# Reading a nanobody interface on mannose-6-phosphate isomerase

An arginine on a strand of mannose-6-phosphate isomerase marks this target site, with isoleucines and other charged residues around it. All structures and outcomes here are computed forecasts of binding, not measurements.

Target: MKNDNFRTALWTGKFLQLTLMSIEDEIGVEMHPNLDQFIRLEQGEGIIMMGDSRDNLNFRRKVRDAYAIIIPAGIWHNLINTGREPIKLYSIYAPPQHPWGTVHETREDAEENH

Starting nanobody: QVQLAETGGGLVQPGGARTLSCAASESILGISFLGWYRQAPGKPRELVAEISAKGRKRYGDSLKGRFTISRDNAANTVNLQMNNLAPEDTALYYCNAVLEYDELYQSYWGQGTQVTVSS

Folding the sequences together gives this model.
């Protein structure tokens, strides 16, 4: 399934939400206190960063297509793009994070509009 | 093993400016992340600024746009321009380098340089 938006909520159920993301630069430092997040990279390469605070992202690992990432609730994280092309990924939030039908065309839209 | 040497600290008046510099023992072109952190007495070390190998910058939330990180490849330094300094900026400032080894990353730290903003 093709996606060029920063985030597209493809399906939202009672217990989990599937989103597609296209990352030109980075997702942005964030933390979700009440959900776990699964990420699968389908294209591109980057660095996943995790830590116990916004200022302490000391777990860092190179990731690429076919890699899976689990981000437990409460863990600060960011994914940065280190390649020449956008990272394409899908993400599962459990439980859902974004409103049903959410589309953010750019990262800036996500920061302004949720 | 990369060694990092900070310079530029000292006493500064409120509202003043200061540039910190960090010299690396290896070429900064091969370093994945370079950054500045600070620690005031009794507080945890906090991010001030970080710059990636591609030039992407990240700043700590409390800085209100007053600080700018840059690379100087010719001087082999990473620099922190600090403007409009206030007493809350008083801290020991550390240079940090994050290098890749075999898909893992390791941090190296300088000894720190003290910045003191007088009242």
């Amino acid at each position: 399934m093709k996606n060029d938006n920063f985030r597209t909520a493809l399906w939202t159920g009672k217990f989990l939400q599937l989103t597609l993301m296209s990352i030109e630069d980075e997702i942005g430092v964030e933390m979700h206190p009440n959900l776990d997040q699964f990420i699968r990279l389908e294209q591109g390469e980057g660095i996943i960063m995790m830590g116990d605070s916004r200022d302490n992202l000391n777990f860092r690992r190179k990731v690429r297509d076919a890699y899976a990432i689990i981000i437990p609730a409460g863990i600060w994280h960011n994914l940065i793009n280190t390649g020449r092309e956008p990272i394409k990924l899908y993400s599962i939030y459990a439980p859902p994070q974004h409103p049903w039908g959410t589309v953010h065309e750019t990262r800036e839209d996500a920061e302004e509009n949720h | 093993q990369v060694q990092l040497a900070e310079t530029g600290g000292g006493l500064v008046q409120p509202g003043g400016a200061r540039t910190l510099s960090c010299a690396a023992s290896e070429s900064i072109l091969g370093i994945s992340f370079l950054g500045w952190y600070r620690q005031a007495p009794g507080k945890p070390r906090e991010l001030v600024a970080e710059i990636s190998a591609k030039g992407r910058k990240r700043y700590g939330d409390s800085l209100k746009g007053r600080f700018t990180i840059s690379r100087d490849n010719a001087a082999n330094t990473v620099n922190l321009q600090m403007n409009n300094l206030a007493p809350e900026d008083t801290a020991l400032y550390y240079c940090n380098a994050v290098l890749e080894y075999d898909e893992l990353y390791q941090s190296y730290w300088g000894q720190g340089t003290q910045v003191t903003v007088s009242s």

Numbering is sequential along each chain, not by antibody convention. That arginine is target R60, initially paired with binder E50. Each round mutates the parent, the best nanobody so far.

## Round 1: R to K at position 56

Q: Binder R56, in CDR2, forms a salt bridge with target D25. Is K predicted to be a downgrade from the parent?

A: Yes, a downgrade, with no reliable pose. Lysine keeps the charge, so arginine's reach and broader hydrogen-bonding head probably matter.

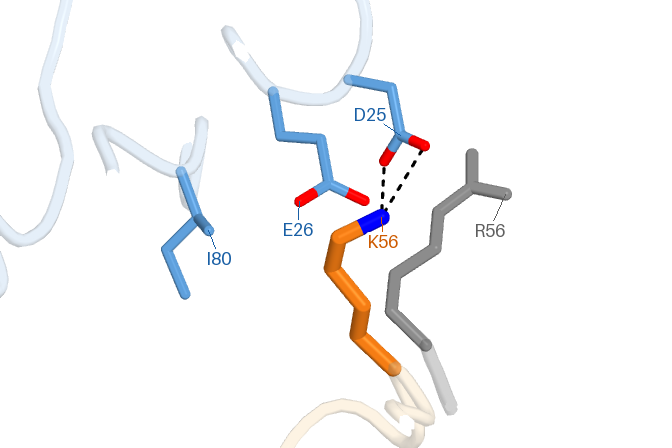
R to K at position 56 near target D25, E26 and I80, with the old side chain gray, the new one orange and target residues blue. Here and below, any dashes link polar atoms that lie close in one sampled model; some don't hold up in repeat predictions, and the text doesn't count them.

## Round 2: V to R at position 98

Q: Binder V98, in CDR3, grazes target R60. Which is predicted to bind more strongly, the R variant or the parent?

A: The parent. The variant has no dependable placement; this parent may not accommodate another positive charge near target R60.

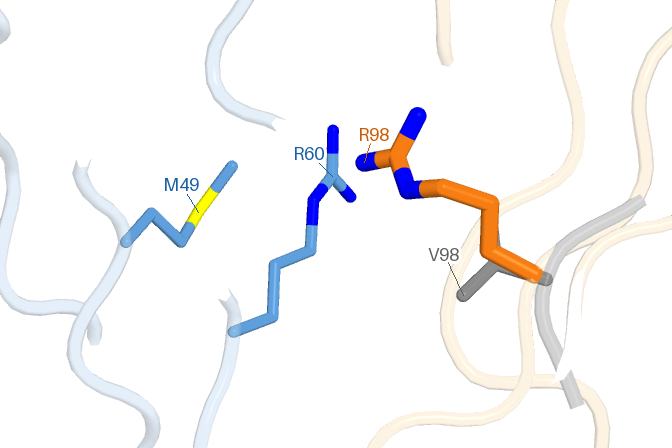
V to R at position 98, overlaid on the earlier pose, near target M49 and R60.

## Round 3: E to R at position 50

Q: Binder E50, in CDR2, forms a salt bridge with target R60. R here would impair recognition. True?

A: True, recognition is predicted to suffer. The pose becomes uncertain, plausibly because attraction to target R60 turns into repulsion.

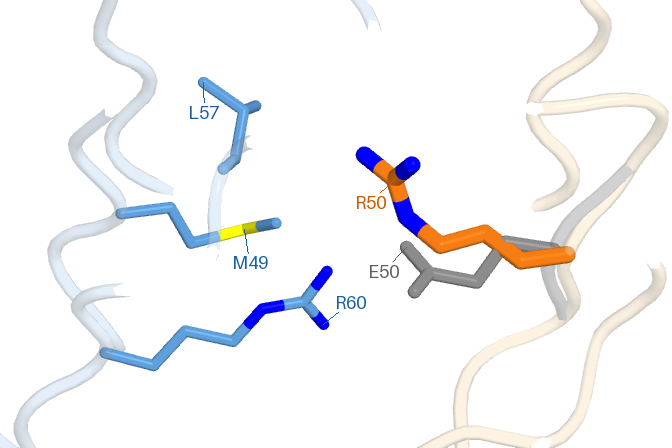
E to R at position 50, overlaid on the earlier pose, near target M49, L57 and R60.

## Round 4: Y to F at position 105

Q: Binder Y105, in CDR3, rests against target I47, R60 and R61. Before I order the F variant, does it hurt binding?

A: No, it is predicted to help, and becomes the parent. F105 keeps those contacts and adds target K62, against which binder E100 now also packs. Losing the hydroxyl probably suits a surface formed by isoleucine and the hydrocarbon stems of basic residues.

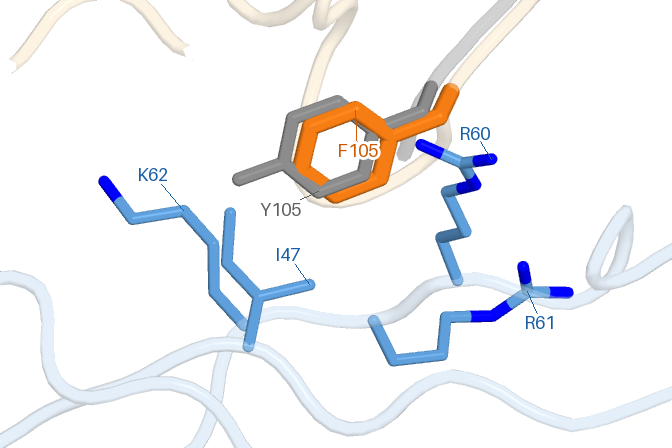
Y to F at position 105 beside target I47, R60, R61 and K62.

## Round 5: V to R at position 98

Q: With F105 in place, binder V98 still only brushes target R60. What is the net effect of R now?

A: A large predicted loss in binding, without a settled pose. The new parent apparently does nothing to ease the meeting of like charges.

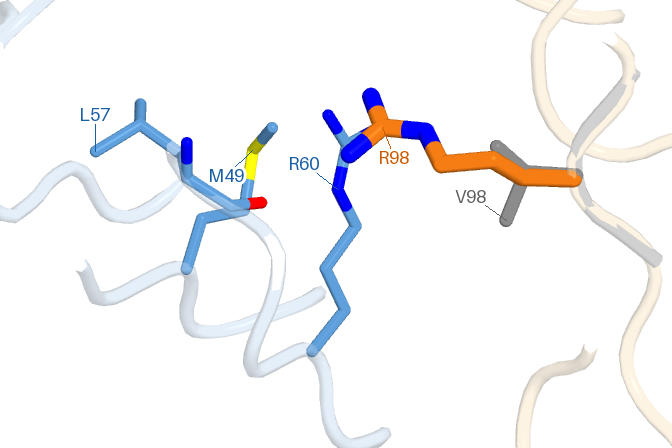
V to R at position 98, overlaid on the earlier pose, near target M49, L57 and R60.

## Round 6: F to K at position 105

Q: Binder F105 lies against target I47, R60, R61 and K62. Is K expected to enhance or reduce affinity?

A: It is expected to reduce it sharply, and no convincing pose emerges. Lysine removes the ring and likely meets repulsion from the basic target residues.

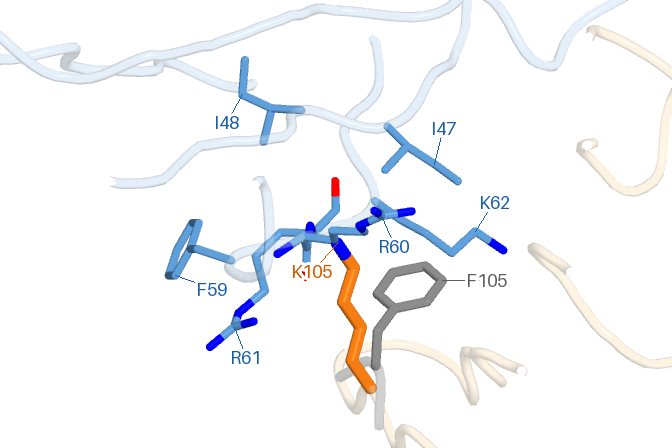
F to K at position 105, overlaid on the earlier pose, near target I47, R60, R61 and K62.

## Round 7: E to R at position 103

Q: Binder E103, in CDR3, lightly touches target R61, K62 and Y67. Should R be considered a downgrade?

A: Yes, a severe predicted downgrade, with the placement unresolved. Even a light contact may matter when its charge complements a positive patch.

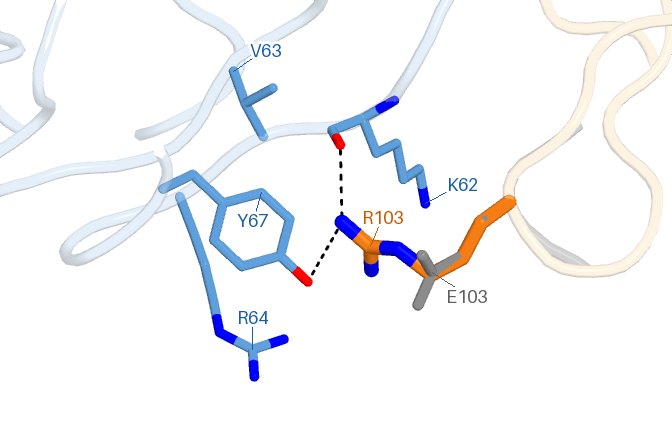
E to R at position 103 near target K62, R64 and Y67.

## Round 8: F to W at position 105

Q: Binder F105 covers target I47 and the stretch from R60 to K62. How does W rank against the parent?

A: The parent is predicted to bind far more strongly. The variant lacks a trustworthy pose, perhaps because the larger ring does not fit.

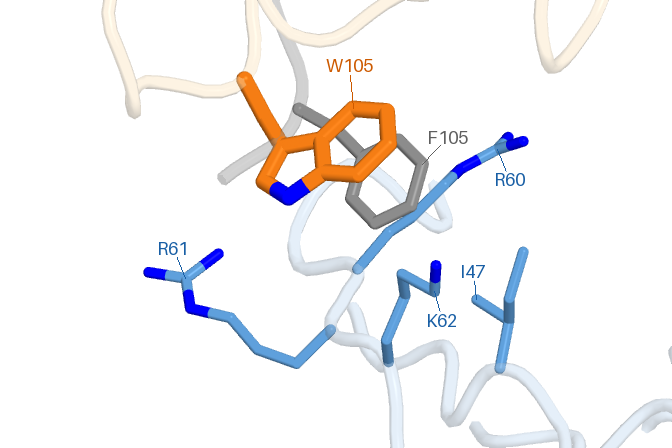
F to W at position 105, overlaid on the earlier pose, near target I47, R60, R61 and K62.

## Round 9: L to D at position 29

Q: Binder L29, in CDR1, makes no lasting target contact. D here would impair recognition. True?

A: Not true; predicted recognition stays about the same, and the parent is kept. D29 makes no stable contact either, so its charge probably finds no partner.

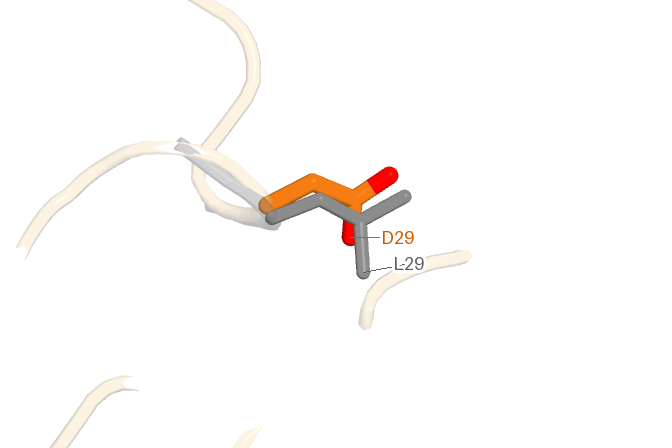
L to D at position 29, with no target residue close enough to draw.

## Round 10: E to Q at position 50

Q: Binder E50 pairs with target R60. Before I order the Q variant, does it hurt binding?

A: Yes, predicted binding suffers badly and the pose is unclear. Glutamine has nearly the same shape, which points to the negative charge as the important feature.

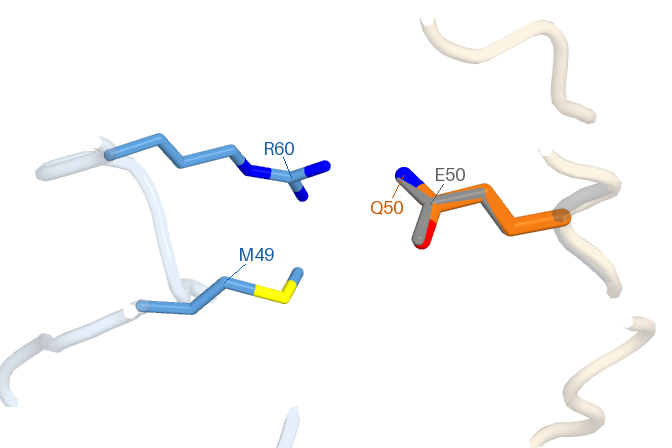
E to Q at position 50, overlaid on the earlier pose, near target M49 and R60.

## Round 11: R to L at position 58

Q: Binder R58, in CDR2, hydrogen-bonds to the backbone of target R54 but sits near the like charge of target R60. What is the net effect of L?

A: A net loss in predicted binding. L58 contacts target V29 instead. The lost hydrogen bond seems worth more than this packing and the relief from repulsion.

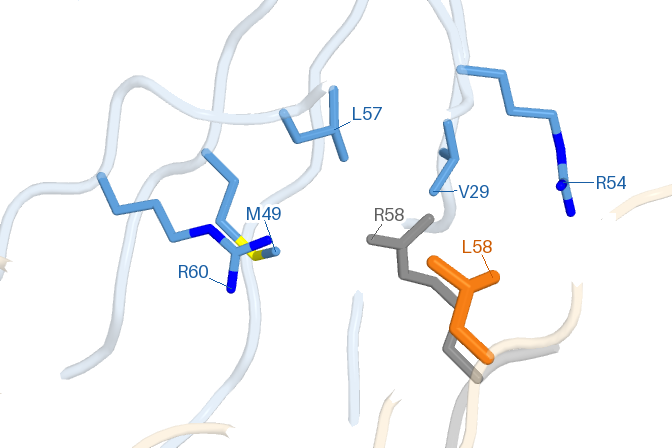
R to L at position 58 near target V29, R54 and R60.

## Round 12: F to E at position 105

Q: Binder F105 sits against target I47 and the basic R60, R61 and K62. Is E expected to enhance or reduce affinity?

A: A steep reduction is expected, with no secure pose. Complementary charge apparently cannot replace the ring's packing.

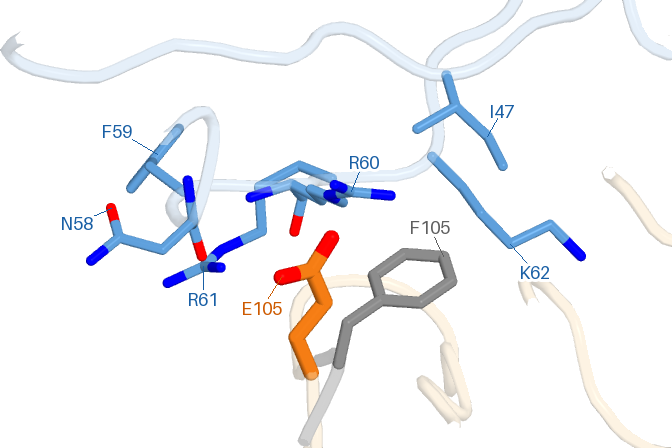
F to E at position 105, overlaid on the earlier pose, near target I47, R60, R61 and K62.

## Round 13: F to Y at position 33

Q: Binder F33, in CDR1, nestles against target I47, R60 and I80. Is Y a downgrade?

A: Yes, a major predicted downgrade, leaving the pose in doubt. The added hydroxyl may be crowded or poorly hydrated in this largely nonpolar spot.

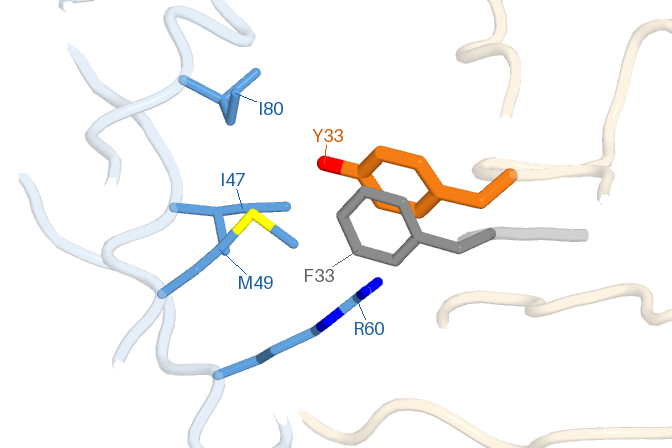
F to Y at position 33 beside target I47, M49, R60 and I80.

## Round 14: F to G at position 105

Q: The ring of binder F105 meets target I47, R60, R61 and K62. Which ranks higher for binding, the G variant or the parent?

A: The parent is predicted to be much stronger. The variant cannot be placed reliably; glycine removes the packing surface and may loosen CDR3.

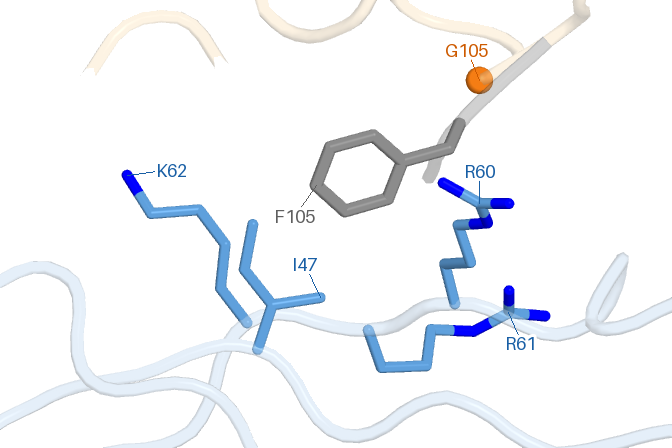
F to G at position 105, overlaid on the earlier pose, near target I47, R60, R61 and K62.

## Round 15: L to D at position 104

Q: Binder L104, in CDR3, leans on target R61. D here would impair recognition. True?

A: Not true; recognition is predicted to improve, and this variant becomes the parent. D104 stays against target R61 and adds a salt bridge to it. Binder E103 gains a backbone-to-backbone hydrogen bond with target K62 and a hydrogen bond to target Y67, suggesting that the new charge pair seats the loop better.

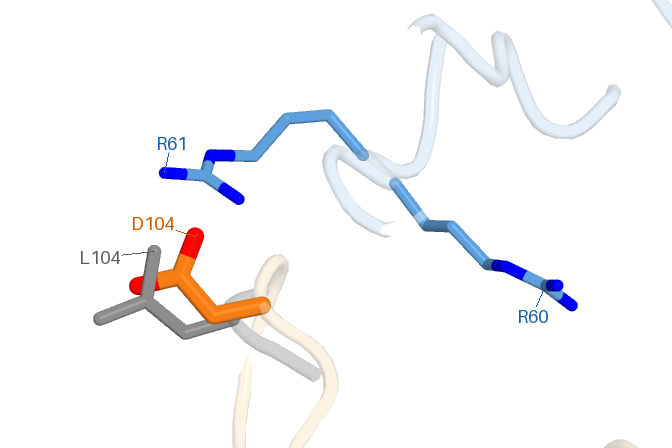
L to D at position 104 beside target R60 and R61.

## Round 16: F to D at position 105

Q: Binder F105, now next to D104, contacts target I47, R60, R61 and K62. Before I order D here too, does it hurt binding?

A: Yes, predicted binding drops heavily, and no firm pose is found. As with glutamate, an acid seems a poor substitute for the ring against target I47.

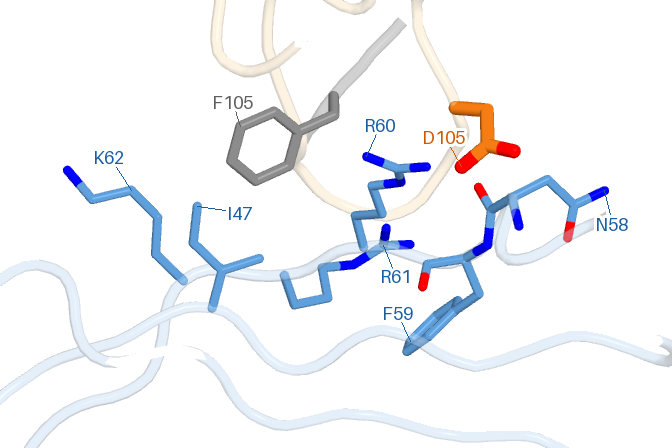
F to D at position 105, overlaid on the earlier pose, near target I47, R60, R61 and K62.

## Round 17: E to W at position 100

Q: Binder E100, in CDR3, lies along target K62 and forms a salt bridge with it. What is the net effect of W?

A: A large net loss in predicted binding. W100 still touches target K62, but the salt bridge goes, as do binder E103's hydrogen bonds to target K62 and Y67. The charge pair likely helps hold this whole segment in place.

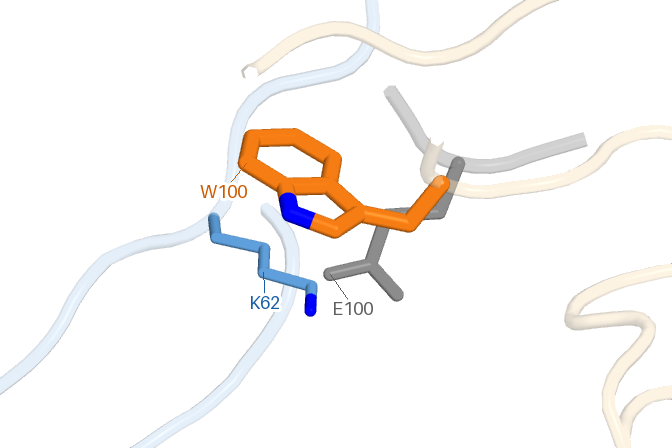
E to W at position 100 beside target K62.

## Round 18: V to R at position 98

Q: In the parent carrying D104 and F105, binder V98 has no persistent target contact. Is R expected to enhance or reduce affinity?

A: It is expected to enhance it, and the variant becomes the parent. R98 hydrogen-bonds to target N58 and lies against target R60 despite their like charges. Only D104 separates this background from that of round 5, so it may position the loop or offset the charge enough to admit arginine.

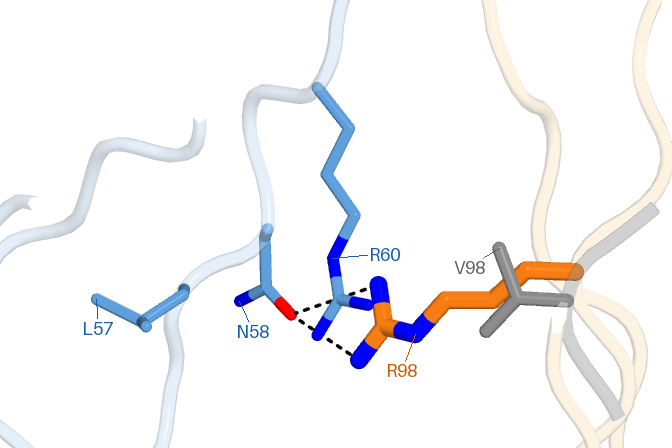
V to R at position 98 beside target L57, N58 and R60.

## Round 19: K to N at position 54

Q: Binder K54, in CDR2, hydrogen-bonds to the backbone of target T82. Should N be considered a downgrade?

A: Yes, a large predicted downgrade, with no assured pose. Asparagine is uncharged and may be too short to reach that backbone.

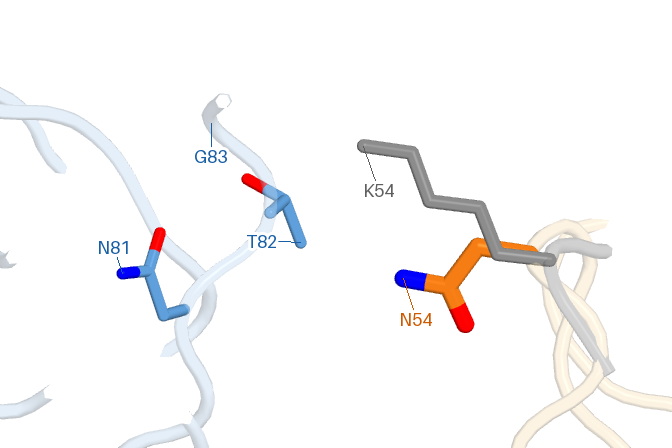
K to N at position 54, overlaid on the earlier pose, near target N81, T82 and G83.

## The resulting nanobody

The best design carries Y to F at position 105, L to D at position 104 and V to R at position 98. It is predicted to bind far better than the start, with moderate confidence in the interface. In this last model, binder E103 rather than D104 forms the salt bridge with target R61.

Final nanobody: QVQLAETGGGLVQPGGARTLSCAASESILGISFLGWYRQAPGKPRELVAEISAKGRKRYGDSLKGRFTISRDNAANTVNLQMNNLAPEDTALYYCNARLEYDEDFQSYWGQGTQVTVSS

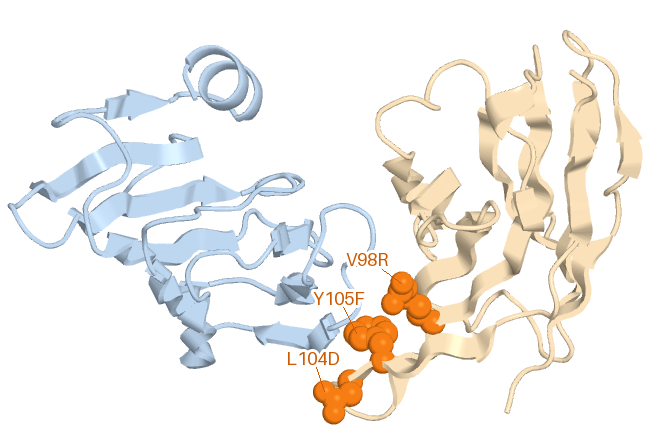
The final complex, with the target pale blue, the binder pale orange and the changed side chains as orange spheres.

## What this target wants

The predictions favor phenylalanine at binder positions 33 and 105, covering target I47 and its surroundings. A hydroxyl is unwelcome at either, and position 105 also disfavors a larger ring, a charge or glycine.

They favor acids facing the target's basic strand: binder E50 for R60, E100 for K62, and E103 and D104 near R61. In CDR2, they favor long basic side chains, with binder K54 reaching the backbone of target T82, R56 pairing with target D25, and R58 reaching the backbone of target R54.

Avoid removing or reversing those charges, and do not assume that lysine can stand in for arginine. Binder R98, reaching target N58, is favored only once D104 is present, so a mutation's predicted value can depend on its parent.